Pairing a minibinder with an edge strand of a DUF6036 domain

The site on this DUF6036 domain-containing protein from Acidobacteriaceae combines an exposed strand, a largely nonpolar loop and a rim rich in carboxylates. A binder has to satisfy the strand's backbone and cover the greasy surface without stranding the nearby charges. All structures and outcomes here come from computation, and no affinity has been measured.

Target sequence: MSMLRDQRDLLSAFNAEGVEYMVVGGHAVNAYGVPRLTKDLDVFIRASRSNSERVFRALARFGVPLEGLSATDFCKNPDEIFQIGVEPSRIDVLQGLSGVDFESAWSRRVWFEVEEGLKAPFLSLEDLLANKQTTGRPQDLADLHHLEKMKDLKD

Starting binder: MKKKPFIYIERRKKGGKRYKIIIARDKKDPDLYYIALILINDDDGDEEIVVDSVTPYSDPKEVKEEVKELLKKFRQQ

This is the structural model for those sequences.
């Protein structure tokens, strides 16, 4: 259930640099009470020039090899995914999310404490449902079913 | 600052081939780098290695220039 150390360190680096991001994917599913084995941390970033500069600094603080990349590489190529680390501690930095607009989702973001002293913004339950509906893979539909039940209980 | 093992760039595009550019540090010596470019067929996941640095780079300036050239070449497709 808990994130791995490198994953938590990345979120801490993102927070320290003021990166605008939301946790999505399997960790977001888990946060809403649907148990799910997940190895990757998926983060959805605002693909703006100023946020790209913040991401670049956060990744430098985190210690990744950035040779050949520039501070604007995290906003100019929206269909690119940056993957950091190796199994079991992989992190995906996404510039887009199917069925979800970043600006709208940002206004609905939900804060969770991922460990003592470390909070992170997560995709809202409503936007997570929209994402799962749009992708529609078997696991996504299973997640959608269980998340819809959790939404009813919280209401 | 502890050096982390790698970052890679995967471009996903509707239809056609995808690519990965991998920048990885050597497992034993984090001052050494490997660079690879891999094309991926979306239909079967078949991978074709187009660039593979068999000998690692030790000069970060050379790594920077090679990665910039690969990104320039493949982002415009």
């Amino acid at each position: 259930m808990s994130m791995l150390r490198d994953q938590r360190d990345l979120l801490s680096a993102f927070n320290a640099e003021g990166v605008e991001y939301m946790v999505v994917g399997g960790h977001a599913v888990n946060a809403y009470g649907v148990p799910r084995l997940t190895k990757d941390l998926d983060v959805f970033i605002r693909a703006s020039r100023s946020n790209s500069e913040r991401v670049f600094r956060a990744l430098a603080r985190f210690g990744v090899p950035l040779e050949g990349l520039s501070a604007t590489d995290f906003c100019k190529n929206p269909d690119e995914i940056f993957q950091i680390g190796v199994e079991p501690s992989r992190i995906d930095v996404l510039q887009g999310l199917s069925g979800v607009d970043f600006e709208s989702a940002w206004s609905r973001r939900v804060w969770f404490e991922v460990e003592e002293g470390l909070k992170a913004p997560f995709l809202s339950l409503e936007d997570l449902l929209a994402n799962k509906q749009t992708t529609g893979r078997p696991q996504d539909l299973a997640d959608l079913h269980h998340l819809e039940k959790m939404k009813d209980l919280k209401d | 600052m502890k050096k982390k093992p790698f970052i890679y760039i995967e471009r996903r595009k509707k239809g056609g081939k995808r690519y990965k550019i991998i920048i990885a540090r050597d497992k034993k010596d984090p001052d050494l780098y490997y660079i690879a470019l891999i094309l991926i067929n979306d239909d079967d996941g078949d991978e074709e290695i187009v660039v593979d640095s068999v000998t690692p780079y030790s000069d970060p300036k050379e790594v920077k220039e090679e990665v910039k050239e690969l990104l320039k070449k493949f982002r415009q497709q």

The binder's first strand pairs with the target from Asp79 to Gly85. Its N-terminal loop reaches target Asp6 and Phe62, while its other strands and helix cover the target loop around Pro65. Each trial mutates the best binder so far, called the template.

1. R12H+K64L changes an arginine whose backbone bonds to target Asp79 and a helix lysine lying against target Glu67 and Gly68. Computed binding goes down sharply. The variant cannot be placed reliably, so its contacts offer no explanation, though removing positive charge near an acidic surface may contribute.

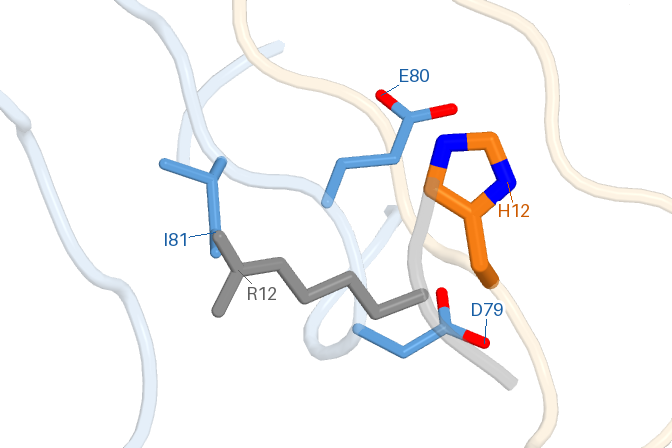
R12H overlaid on the template's pose near target Asp79, Glu80 and Ile81, with the old side chain gray, the new one orange and target residues blue. The close-ups each come from a single predicted structure, whose polar contacts are dashed; only those that persist from model to model count as bonds in the text.

2. In K4R+I23L, the outgoing lysine forms a salt bridge with target Asp6, and the isoleucine touches target Pro65. The pair is predicted to improve binding and becomes the template. Arg4 bridges target Asp6 and Asp9 and hydrogen-bonds to the Phe62 backbone, as suits a broad guanidinium group. Leu23 extends its reach to target Leu66 and Glu67, so either mutation could be responsible.

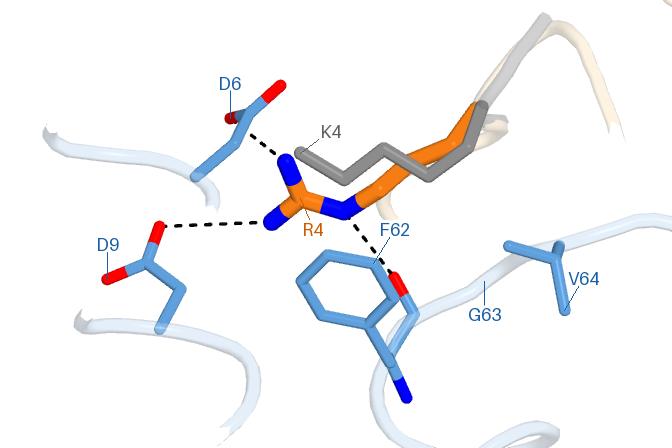
K4R beside target Asp6, Asp9 and Phe62.

3. K3P+I9V+K64A replaces an isoleucine resting on target Glu80 and Phe82, along with lysines that only graze the target. This is computed to be strongly unfavorable. Pro3 makes no lasting contact, Val9 meets target Gln83 instead, and Ala64 touches target Glu67. Binder Phe6 loses its backbone bond to target Gly85, suggesting disturbed strand pairing, though no single mutation can be blamed.

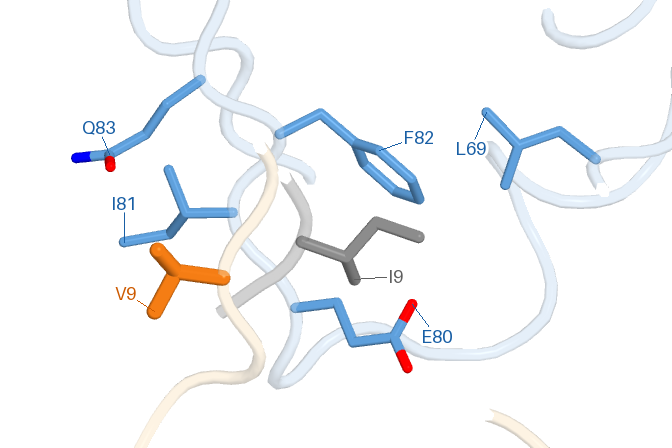
I9V with target Glu80, Phe82 and Gln83.

4. I7L+K64A pairs the same helix mutation with one at Ile7, which sits against target Val64, Pro65 and Ile84. Computed binding drops steeply. Leu7 keeps target Val64 but otherwise turns to Leu69 and Phe82, and binder Arg4 lets go of target Asp6. A beta-branched residue may fit this strand position better, although K64A remains a suspect.

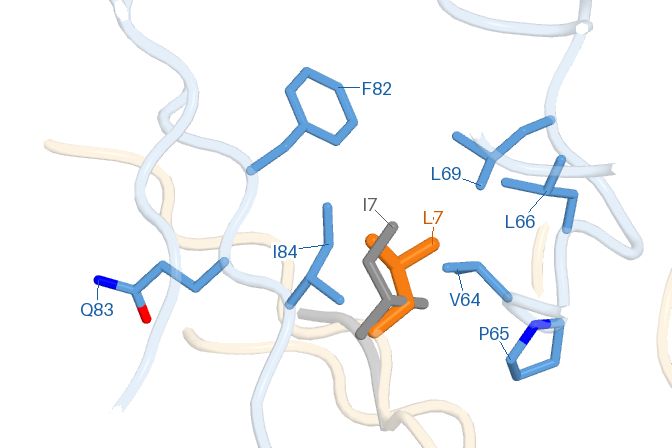
I7L among target Val64, Pro65, Leu69, Phe82 and Ile84.

5. F6Y+Y8E+I9V reworks the first strand, where Phe6 touches target Gly85 and Val86, Tyr8 hydrogen-bonds to target Gln83, and Ile9 meets target Glu80 and Phe82. Computed binding goes up, and all three are carried forward. Tyr6 hydrogen-bonds to target Arg90, Glu8 forms a salt bridge with it, and Val9 keeps the isoleucine's partners. Engaging this basic residue plausibly outweighs Arg4's lost bridge to target Asp6.

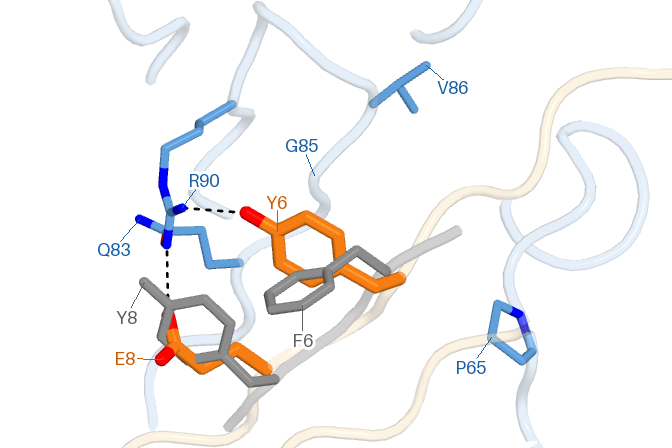
F6Y and Y8E near target Gln83, Gly85 and Arg90.

6. E8Y+Y33K removes the glutamate paired with target Arg90 and a third-strand tyrosine hydrogen-bonded to target Glu67. It is predicted to impair binding severely. Tyr8 regains its side-chain contacts with target Gln83, and Lys33 forms a salt bridge with target Glu67. Apparently neither makes up for what is lost.

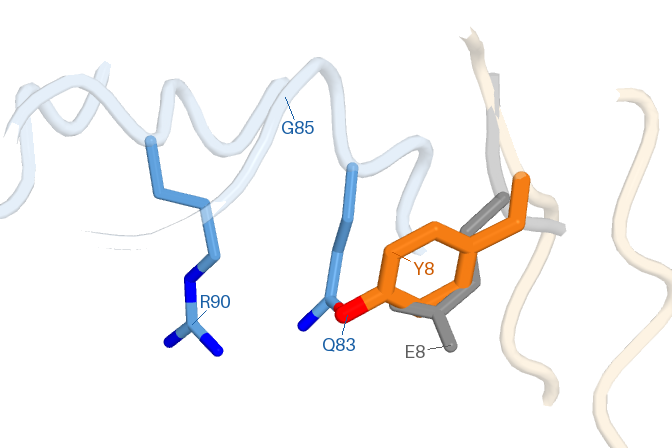
E8Y with target Gln83, Gly85 and Arg90.

7. K3E+P5Y+R12K alters loop residues: Lys3 now bridges to target Asp6, Pro5 nestles against target Phe62, Gly63, Val64 and Val86, and Arg12 touches target Ile81. The set is computed to be unfavorable. Glu3 and Tyr5 retain only target Val86, while Lys12 adds a backbone bond to target Asp79. Charge reversal near Asp6, poorer loop contact and the loss of Glu8's bridge to target Arg90 could all matter.

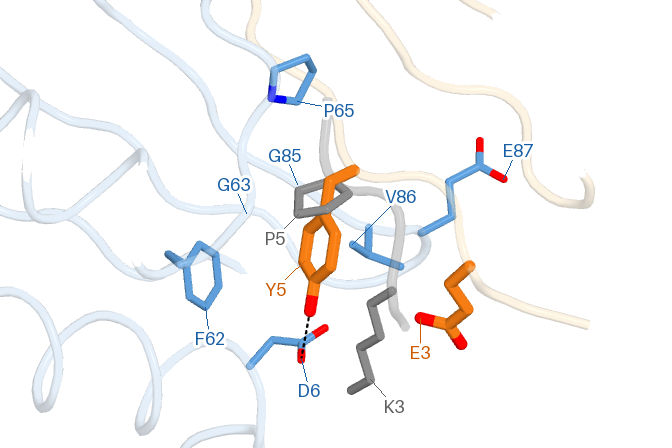
P5Y and K3E near target Asp6, Phe62, Gly63 and Val86.

8. R11M+R12E takes away arginines that contact target Asp79 and Ile81, respectively, at the end of the first strand. Computed binding falls a long way. Met11 lies against target Glu80 and Phe82, and Glu12 makes a backbone bond to target Ile81. The likely cost is electrostatic, since a positive patch turns negative beside target Asp79 and Glu80.

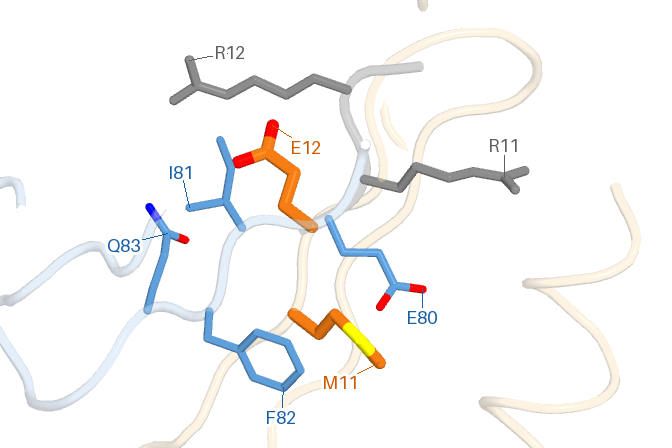
R11M and R12E near target Glu80, Ile81 and Phe82, with the template overlaid on the variant's pose.

9. Y19H+Y33F replaces tyrosines that hydrogen-bond to target Glu80 and Glu67, respectively. The change is predicted to impair binding greatly. His19 has no stable partner, and Phe33 touches target Pro65 and Glu67 without a hydrogen bond. The hydroxyls probably help satisfy these carboxylates, but their contributions cannot be separated.

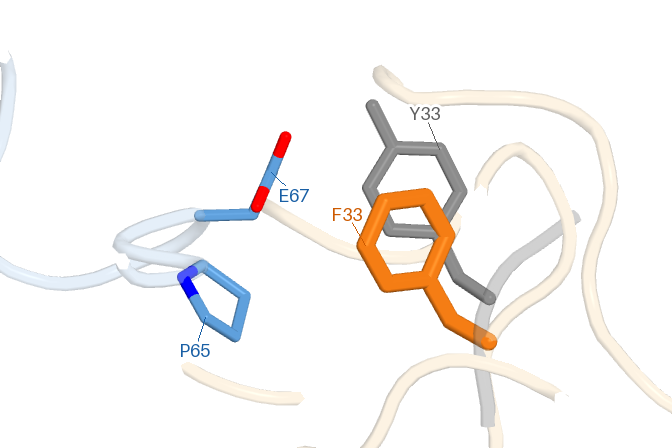
Y33F beside target Pro65 and Glu67.

10. In E10S+R11K+F74M, Glu10 pairs with target Ile81 through its backbone, Arg11 touches target Asp79, and the helix's Phe74 has no consistent contact. The combination is computed to be favorable and becomes the template. Ser10 preserves the backbone bond, Lys11 forms salt bridges with target Asp79 and Glu80, and Met74 reaches target Glu80. Binder Arg4 also recovers target Asp6. Better charge matching is a reasonable explanation, though no mutation is isolated.

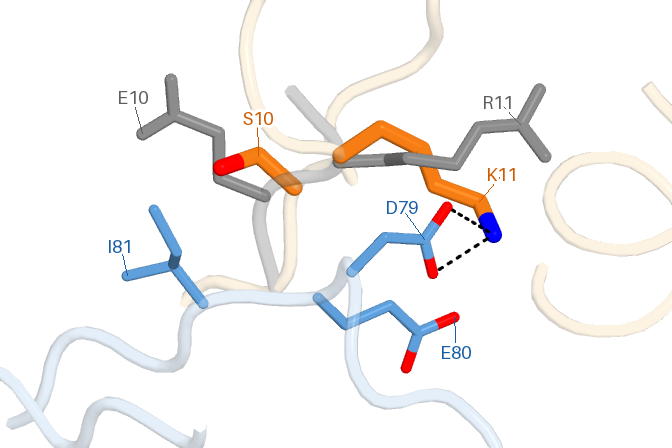
R11K and E10S along target Asp79, Glu80 and Ile81.

11. K2N+Y33L changes a lysine now bridged to target Asp6 and the tyrosine bonded to target Glu67. Computed binding goes down. Asn2 makes no persistent contact, Leu33 touches target Pro65 and Glu67 but cannot hydrogen-bond through its side chain, and Arg4 loses target Asp6. Weaker polar anchoring at both sites is the probable cause.

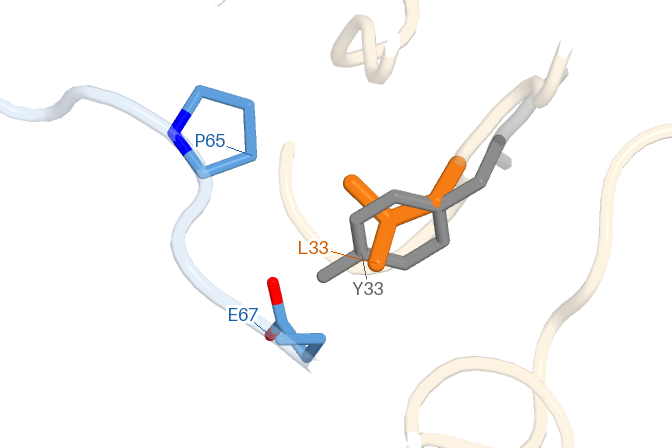
Y33L beside target Pro65 and Glu67.

12. R4V+E8D replaces the arginine holding target Asp6, Asp9 and Phe62, and shortens the glutamate paired with target Arg90. This is computed to be highly unfavorable. Val4 merely brushes target Gly85, and Asp8 keeps the backbone bond to target Gln83 but no salt bridge. Position 8 seems to need reach as well as charge, although losing Arg4 could explain much of the decline.

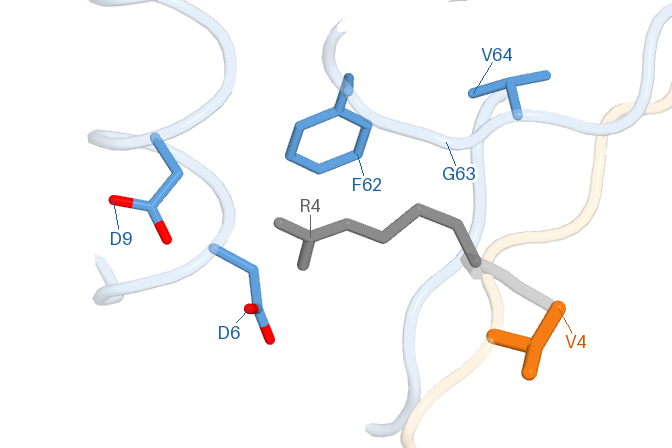
R4V near target Asp6, Asp9 and Phe62.

13. E8R+V9G+R25M reverses the charge facing target Arg90, removes the valine against target Glu80 and Phe82, and replaces a second-strand arginine bonded to the target Gly63 backbone. Computed binding plunges. The binder shifts: Arg8 bridges to target Asp73, Gly9 pairs with target Ile81, and Met25 hardly reaches target Pro65. Repulsion from Arg90 and glycine's flexibility may both favor the altered strand register.

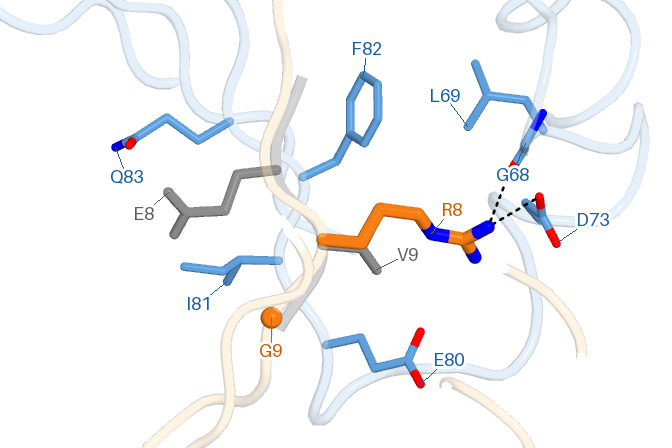
E8R and V9G with target Asp73, Ile81 and Phe82.

14. E8M+R12Y+L71K changes the partner of target Arg90, the arginine backbone-bonded to target Asp79, and a helix leucine touching target Leu69. It is predicted to impair binding substantially. Met8 settles among target Leu69, Phe74, Phe82 and Ile84, Tyr12 hydrogen-bonds to target Glu80, and Lys71 bridges to target Asp73. These contacts apparently come at the expense of strand pairing, as bonds to target Asp79, Gln83 and Gly85 disappear.

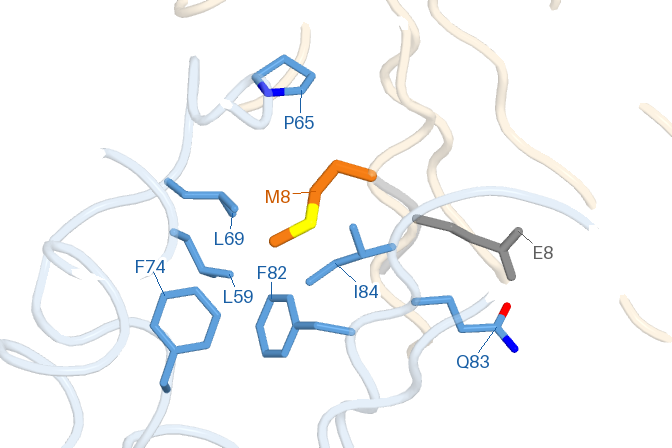
E8M among target Leu69, Phe74, Phe82 and Ile84.

15. R4D+R25H+K64N removes basic residues that contact target Asp6 and Asp9, Gly63, and Gly68, respectively. Computed binding goes down heavily. No dependable binding geometry emerges, so the cause is uncertain, but an aspartate facing the target's aspartates should be repelled.

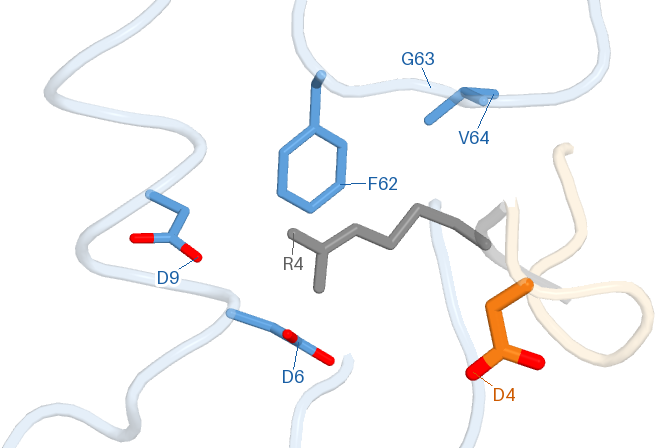
R4D near target Asp6, Asp9 and Phe62.

16. E8I+K11S+R25E replaces the residues bonded to target Arg90, to Asp79 and Glu80, and to Gly63, respectively. The result is computed to be very unfavorable. Ile8 and Ser11 only skim the target strand, and Glu25 has no regular partner. Stripping out complementary polar groups probably loosens the whole interface, since binder Ile7 and Leu23 also lose nonpolar contacts.

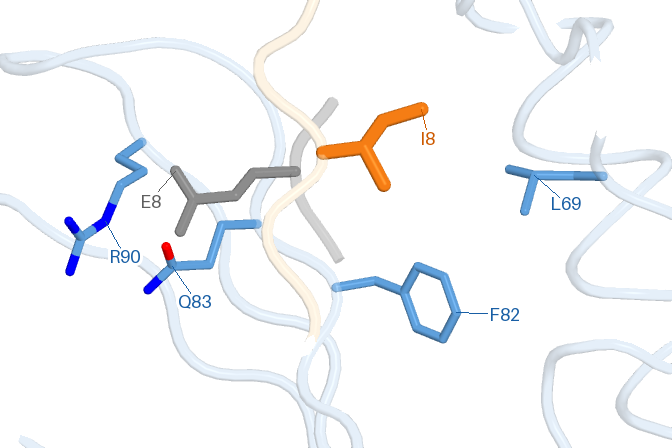
E8I with target Phe82, Gln83 and Arg90.

The best design is the template from trial 10, carrying K4R+F6Y+Y8E+I9V+E10S+R11K+I23L+F74M. Its predicted binding is far better than the starting binder's, and its interface is modelled with confidence.

Final binder: MKKRPYIEVSKRKKGGKRYKIILARDKKDPDLYYIALILINDDDGDEEIVVDSVTPYSDPKEVKEEVKELLKKMRQQ

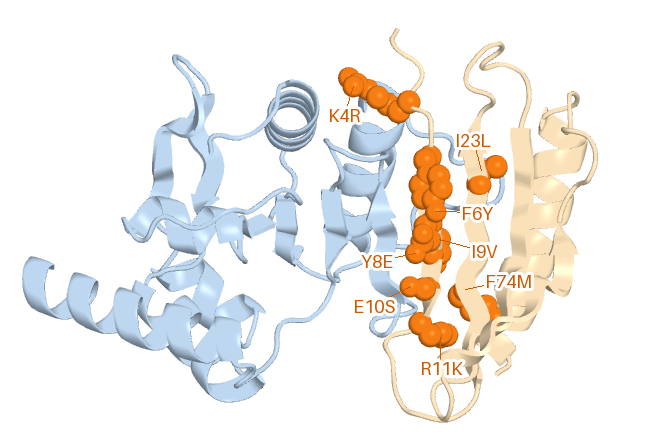
The final complex, with the target pale blue, the binder pale orange and side chains that differ from the start as orange spheres.

Because mutations came in groups, individual preferences remain inferences. The predictions favor a binder strand, residues 6 to 12, that stays in register with target Asp79 to Gly85. Around it they favor matched charges: arginine at binder position 4 for target Asp6 and Asp9, glutamate at 8 for target Arg90, and lysine at 11 for target Asp79 and Glu80. Binder Ile7, Val9 and Leu23 supply nonpolar cover over target Val64, Pro65, Phe82 and Ile84. Binder Arg25 and Tyr33 donate hydrogen bonds to the target Gly63 backbone and Glu67, while Arg75 bridges to target Asp73 and Glu80.

The predictions argue against acidic residues at binder positions 3, 4, 12 and 25, and against giving up the tyrosine at 33. Every variant replacing binder Glu8 or Lys64 also has lower computed binding. Above all, they discourage gaining side-chain contacts at the cost of backbone pairing.